Point mutations in a minibinder against a bacterial phosphatase

The target was a bacterial phosphatase, or possibly one domain of it: MTGLEPRGFRWVIAGRLAVSERIGGSGFQHRRVRREEEIAWLKEQGIDTVLSLLPASQNRAAYEAAGFTFRSVPVEGAPEEAAEVEAVFEALDELLAVPHASVLMHRDSVDDVVAGILAGYLIHASMLDDPIIATSVIQEIIGRPMGPEGRRLIPASS

The starting binder had 63 residues: MTEIQRRVAELAREAKSPRARRFYERLLRRIGRRLEDDPASAVRAEMAARLADEYSERLRARQ

Folding the sequences together gives this model.
């Protein structure tokens, strides 16, 4: 079985936290086969945990059948402030506290909101204390600019 | 100085832009505060070093 890298896959914290678009794509064609290939690829990378931000725990059965730990924290639309995504930060804290756990986080796409959640997590977890630096770092890692919907999800400096 | 601190300090010395250097230096300072005795703090310090690795890889790839 040949593995397929999920679209937009990027390590954020090498070996521990990655981001991508949802697996299986957004259309109906070839969804099952693509999903199976993407799961195989993720296992090859050592990913063992998925944090899904999708509304309805999509693909949970496929992930669990493949042996992944699966957590769902739905994030709909564009939250107004960091407090509205605190459950995501807490889930990341819990999942990453497990020694050697390797977590993929995804929603539909790696959009502004997902980028803001990633930068916000760096501040929440006290890896950085400056929102401007956190924004710059995430923009570089994921290869896209961060707009206002993402920036407002970054907690004030600690 | 621990291995984690040494790795990030090297990245700071090799940084090709003031912005990258500021990131590594601030990160190094936060790692130093976390290396007090707590195992959970050690896990987060190692994650911070791995963040620095990804950032440096992306900067290198841009050239």
């Amino acid at each position: 079985m040949t593995g397929l890298e999920p679209r937009g896959f990027r390590w954020v914290i090498a070996g521990r936290l990655a981001v991508s678009e949802r697996i299986g794509g957004s259309g109906f064609q070839h969804r099952r086969v693509r999903r199976e290939e993407e799961i195989a690829w993720l296992k090859e990378q050592g990913i063992d945990t998925v944090l899904s931000l999708l509304p309805a725990s999509q693909n949970r059965a496929a992930y669990e059948a493949a042996g992944f730990t699966f957590r769902s924290v739905p994030v709909e639309g564009a939250p107004e402030e960091a407090a509205e995504v605190e459950a995501v930060f807490e889930a990341l804290d819990e999942l990453l506290a497990v020694p050697h756990a390797s977590v993929l986080m995804h929603r539909d796409s790696v959009d502004d909101v997902v980028a803001g959640i990633l930068a916000g997590y760096l501040i929440h977890a006290s890896m950085l204390d400056d929102p401007i630096i956190a924004t710059s770092v995430i923009q570089e890692i994921i290869g896209r600019p961060m707009g206002p919907e993402g920036r407002r999800l970054i907690p004030a400096s600690s | 100085m621990t291995e984690i601190q040494r790795r990030v300090a090297e990245l700071a010395r090799e940084a090709k832009s003031p912005r990258a250097r500021r990131f590594y230096e601030r990160l190094l300072r936060r790692i130093g505060r976390r290396l007090e005795d707590d195992p959970a703090s050690a896990v987060r310090a190692e994650m911070a070093a791995r963040l620095a690795d990804e950032y440096s890889e992306r900067l290198r790839a841009r050239q």

All structures and binding outcomes came from computational prediction rather than measurement.

Step 1 changed L to F at position 51, in helix 3 of the binder. The variant was predicted to bind far less tightly than the starting design, which remained the incumbent. L51 had rested against target V12 and L122, whereas the F51 variant could not be placed reliably on the target. A rigid aromatic ring may have been too bulky for this hydrophobic site.

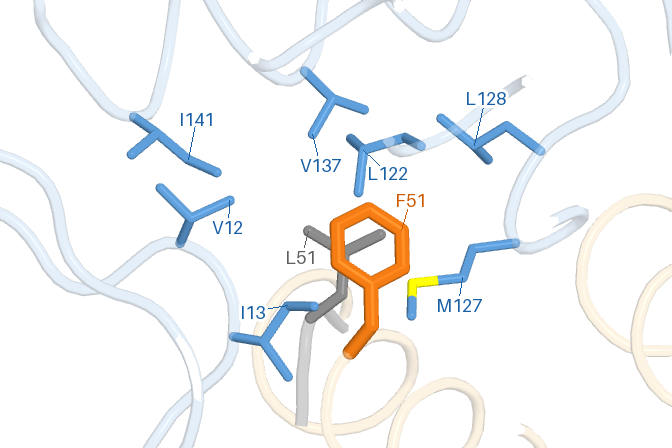
L to F at position 51 near target V12, I13 and L122, with the old side chain gray, the new one orange and target residues blue. The close-ups each come from a single predicted structure, whose polar contacts are dashed; the text follows the consensus of the predictions, so the two can differ.

Step 2, E to V at position 54 in helix 3, was predicted to be beneficial for binding. E54 had touched target W11, V12 and A14; valine kept these and added I13 and I141. Elsewhere, binder R58 gained a hydrogen bond to the target E140 backbone but stopped packing against R10, and binder M47 lost target M127. A compact, uncharged side chain probably suited this nonpolar patch better than a carboxylate. The mutation was carried forward.

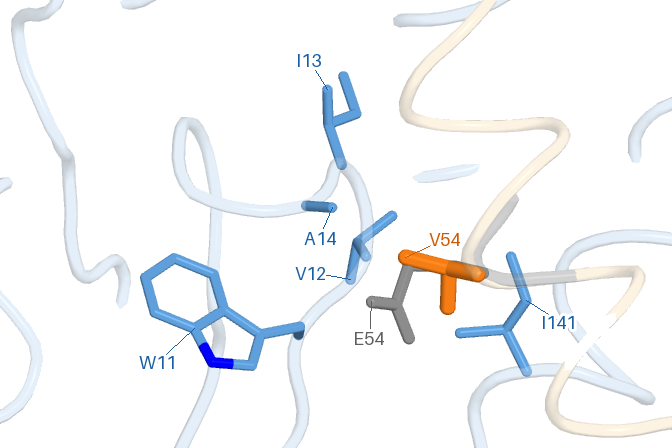
E to V at position 54, with target W11, V12, I13, A14 and I141.

In step 3, the variant with R to K at position 26, in helix 2, was predicted to perform on par with the incumbent and was not kept. Both side chains formed a salt bridge with target D129 and lay against I133, suggesting that either long, positively charged residue could fill this role.

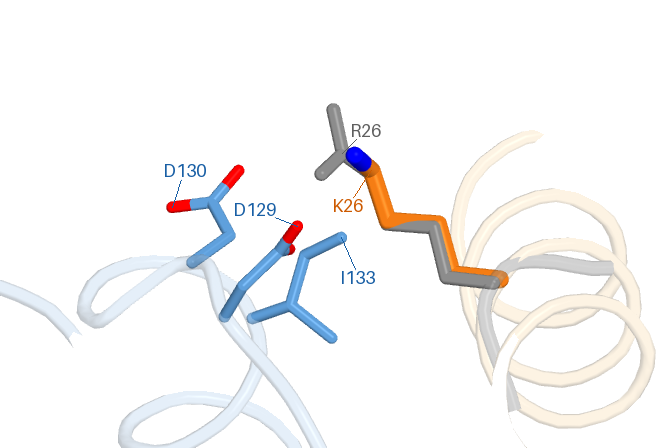
R to K at position 26, beside target D129, D130 and I133.

Introducing R to E at position 33, in step 4, raised the predicted affinity, and the variant became the incumbent. Neither residue at this helix 2 position made a steady contact with the target, although binder Y55 gained one with target I141. The charge reversal may have eased repulsion within the arginine-rich helix, but the contacts did not clearly explain the gain.

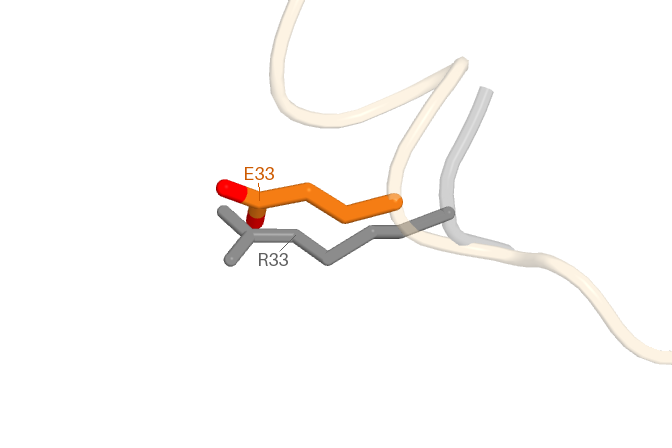
R to E at position 33, with no target residue near enough to be drawn.

Step 5, R to E at position 50 in helix 3, was a probable impairment to modelled binding and was dropped. R50 had packed against target I13 and A14 and hydrogen-bonded to the A14 backbone, partly through its own main chain. Glutamate retained the packing without the hydrogen bonds, and binder Y55 lost target I141. Unlike arginine, a carboxylate cannot donate a hydrogen bond, which may have loosened the hold on this target loop.

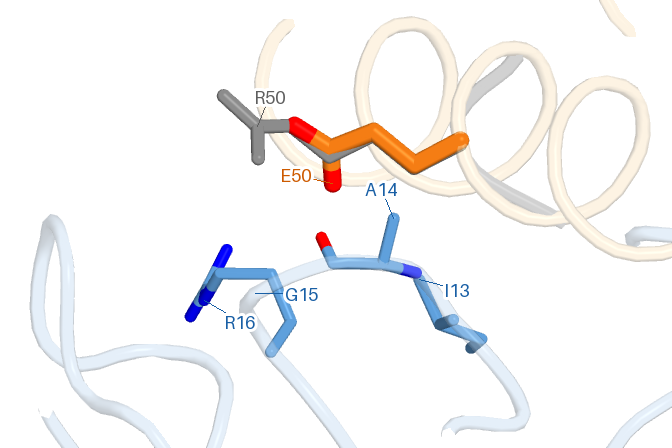
R to E at position 50, with target I13, A14, G15 and R16.

Modelling F to W at position 23, in step 6, suggested much poorer binding, so the incumbent stood. From helix 2, F23 had contacted target L128, I133 and V137; tryptophan reached only I133 and V137. Binder R30 also lost its hydrogen bond to the target S126 backbone and its contact with M127, and binder Y55 lost target I141. The larger indole probably fitted poorly and displaced neighbouring parts of the interface.

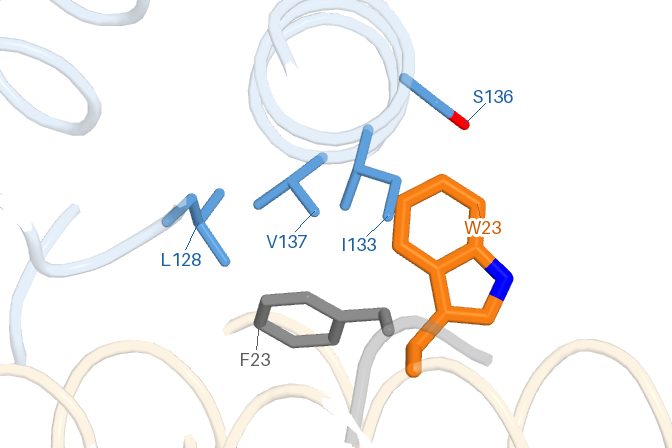
F to W at position 23, among target L128, I133, S136 and V137.

Step 7 changed R to Y at position 58 in helix 3, giving a complex predicted to be less tight than the incumbent's. R58 had packed against target E140 and I141 and hydrogen-bonded to both backbones, despite the nearby positive charge of target R10. Tyrosine touched R10 and I141 but made neither bond, while binder L51 and Y55 lost target I13 and I141, respectively. These losses apparently outweighed any relief of charge repulsion, and arginine was retained.

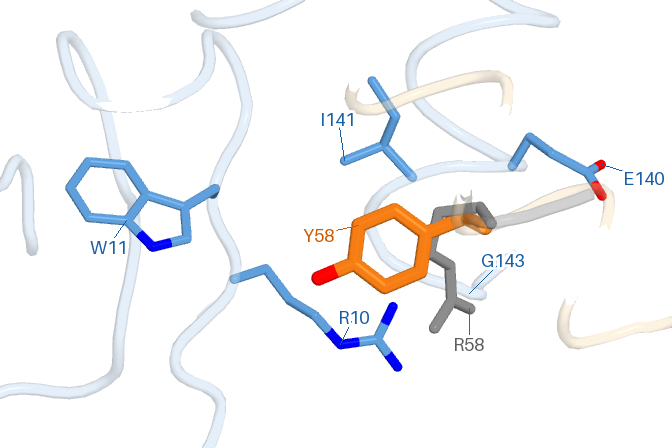
R to Y at position 58, near target R10, E140 and I141.

For predicted binding, R to Y at position 34 in step 8 was roughly neutral, and it was not adopted. R34, in helix 2, had hydrogen-bonded to the backbone of target A125 and S126. Tyrosine did the same and added a bond to the M127 backbone, while binder R30 stopped packing against target D129. The extra polar contact brought no evident net benefit.

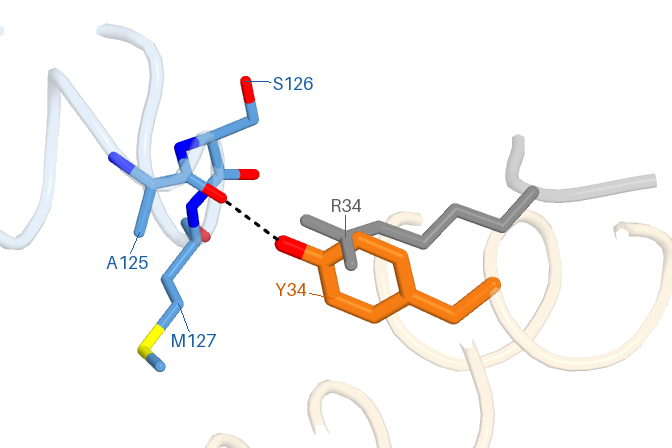
R to Y at position 34, with target A125, S126 and M127.

In step 9, the variant with L to H at position 51 was predicted to perform far worse than the incumbent and was discarded. Leucine had been seated against target V12, I13 and L122, but histidine yielded no dependable bound arrangement. As with phenylalanine, a flat ring may have been a poor fit, here with the added cost of burying polar atoms.

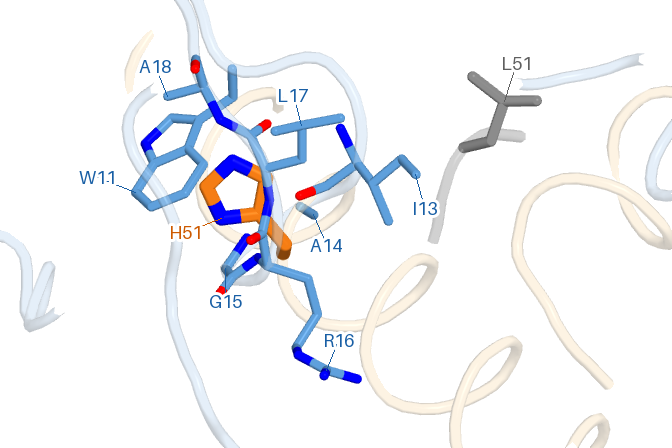
L to H at position 51, overlaid on the earlier design's pose, near target W11, I13, A14 and R16.

Introducing V to L at position 54, in step 10, sharply lowered the predicted affinity, and valine stayed. Leucine kept target W11 and V12 but gave up I13, A14 and I141. Binder R50 also lost its packing and main-chain hydrogen bond with target A14, and binder L51 lost target V12. Hydrophobicity alone was evidently insufficient: the longer side chain probably held helix 3 away from a surface that valine fitted closely.

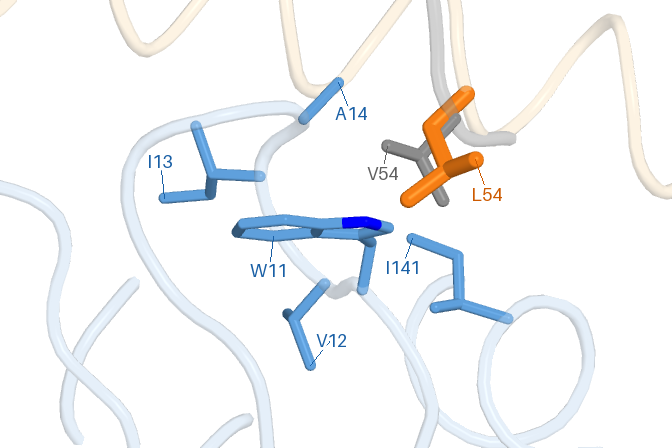
V to L at position 54, with target W11, V12, I13, A14 and I141.

Step 11, L to V at position 51, probably made no difference to modelled binding, and leucine was kept. Of target V12, I13 and L122, valine contacted only I13. Together with the ring substitutions, this suggested that the site tolerated a smaller aliphatic residue much more readily than an aromatic one.

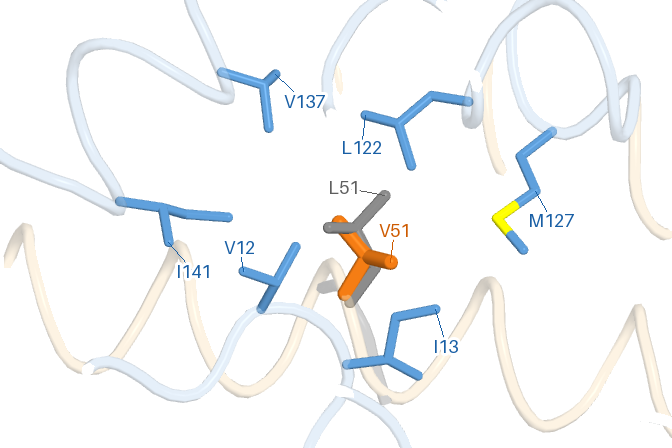
L to V at position 51, near target V12, I13 and L122.

Modelling R to F at position 34, in step 12, suggested better binding, and this variant became the incumbent. Arginine's hydrogen bonds to the target A125 and S126 backbone gave way to ring packing against S126 and M127, although binder Y55 lost target I141. Because the hydrogen-bonding tyrosine had been neutral, nonpolar contact with this loop seemed more useful than polar bonds, which must compete with water.

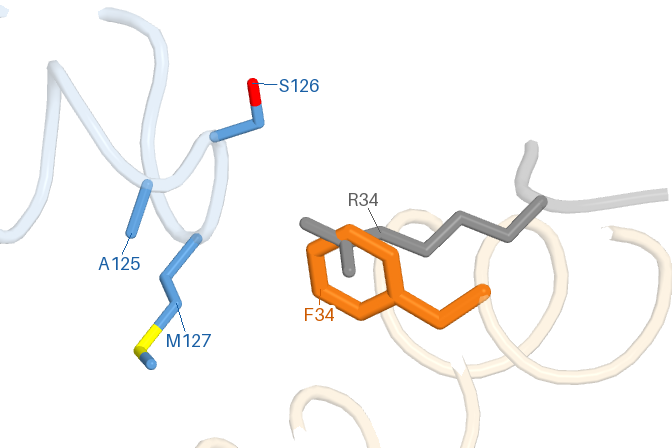
R to F at position 34, beside target A125, S126 and M127.

Step 13 changed R to K at position 30 in helix 2, and the variant was predicted to bind about as tightly as the incumbent. Arginine's hydrogen bond to the target S126 backbone was replaced by a salt bridge with D129 and packing against M127 and D129. The exchange appeared even, and the mutation was not carried forward.

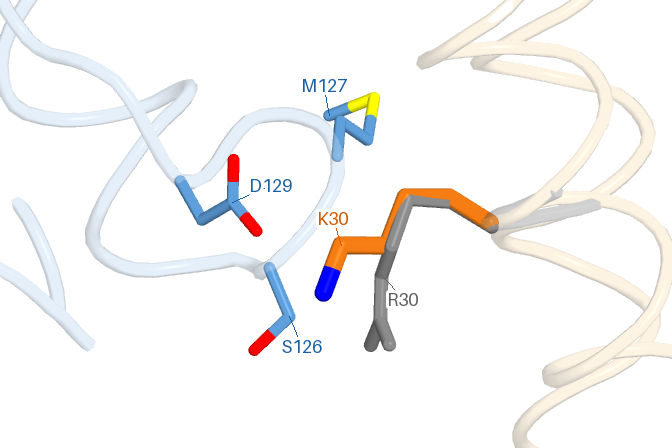
R to K at position 30, with target S126, M127 and D129.

In step 14, M to D at position 47 in helix 3 was computed to be about neutral for binding, leaving the incumbent in place. Methionine had touched target I13, R16, L96 and M127. Aspartate kept I13 and R16 and formed a salt bridge with the latter, while binder L51 lost target I13. The new charge pair plausibly offset the reduced hydrophobic contact.

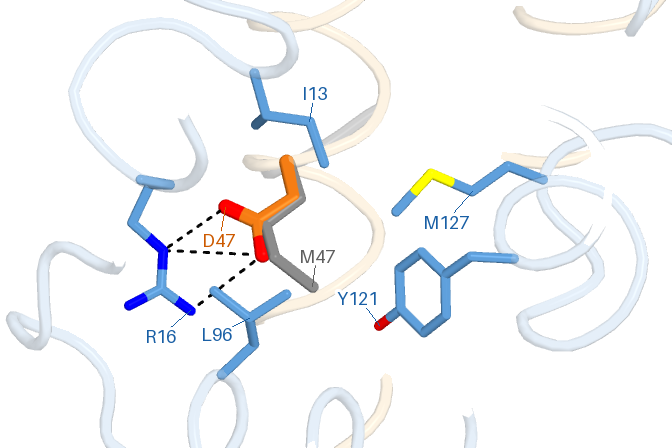
M to D at position 47, among target I13, R16, L96 and M127.

The step 15 variant, L to V at position 27 in helix 2, was predicted to perform much like the incumbent and was set aside. Leucine had leaned on target M127, whereas valine only grazed M127 and L128, and binder L51 again lost target I13. Close packing at position 27 therefore seemed to contribute little.

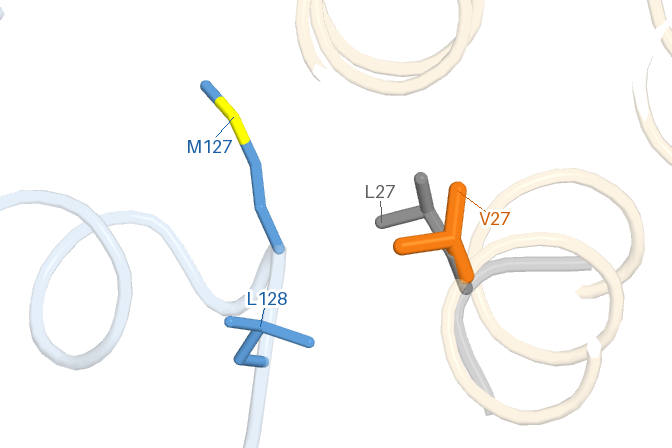
L to V at position 27, next to target M127 and L128.

Introducing R to M at position 50, in step 16, greatly lowered the predicted affinity, and the incumbent was unchanged. Arginine had lain against target I13 and A14 and bonded to the A14 backbone; with methionine, no trustworthy placement emerged. Both methionine and glutamate lack a side-chain hydrogen-bond donor, a plausible shared cause, although the contacts did not explain why methionine fared worse.

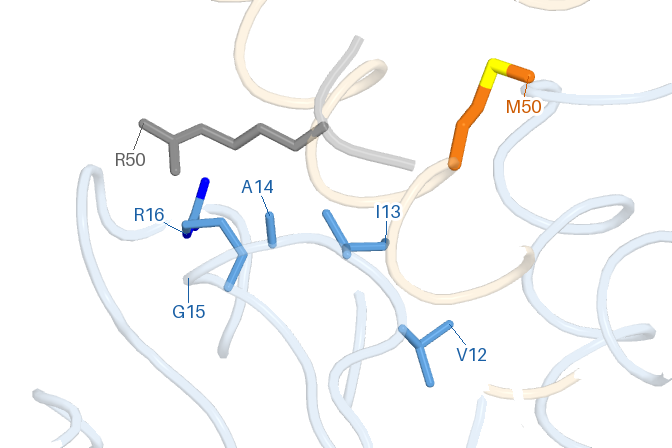
R to M at position 50, overlaid on the earlier design's pose, with target V12 through R16.

The best design combined E to V at position 54, R to E at position 33 and R to F at position 34. It had a confidently modelled interface and was predicted to bind far better than the start: MTEIQRRVAELAREAKSPRARRFYERLLRRIGEFLEDDPASAVRAEMAARLADVYSERLRARQ

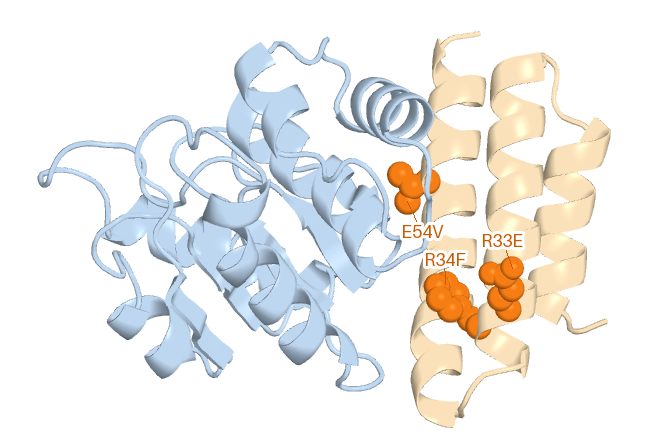
The final complex, with the target pale blue, the binder pale orange and side chains that differ from the start as orange spheres.

Overall, the predictions favored closely sized hydrophobic residues on binder helices 2 and 3. These were phenylalanine at 23 against target L128, I133 and V137; phenylalanine at 34 against target S126 and M127; leucine or valine at 51 beside target I13; and valine at 54 between target W11 to A14 and I141. They also favored arginine at 50 and 58, bonding to the target backbone at A14 and at E140 and I141, respectively, and glutamate over arginine at the noncontacting position 33. Binder R44 and R62 formed salt bridges with target D93 and E140 but were never varied. Lysine at 26 or 30, valine at 27 and aspartate at 47 were each tolerated. The changes to avoid, by these predictions, were tryptophan at 23, rings at 51, leucine at 54 and loss of the backbone-binding arginine at 50 or 58.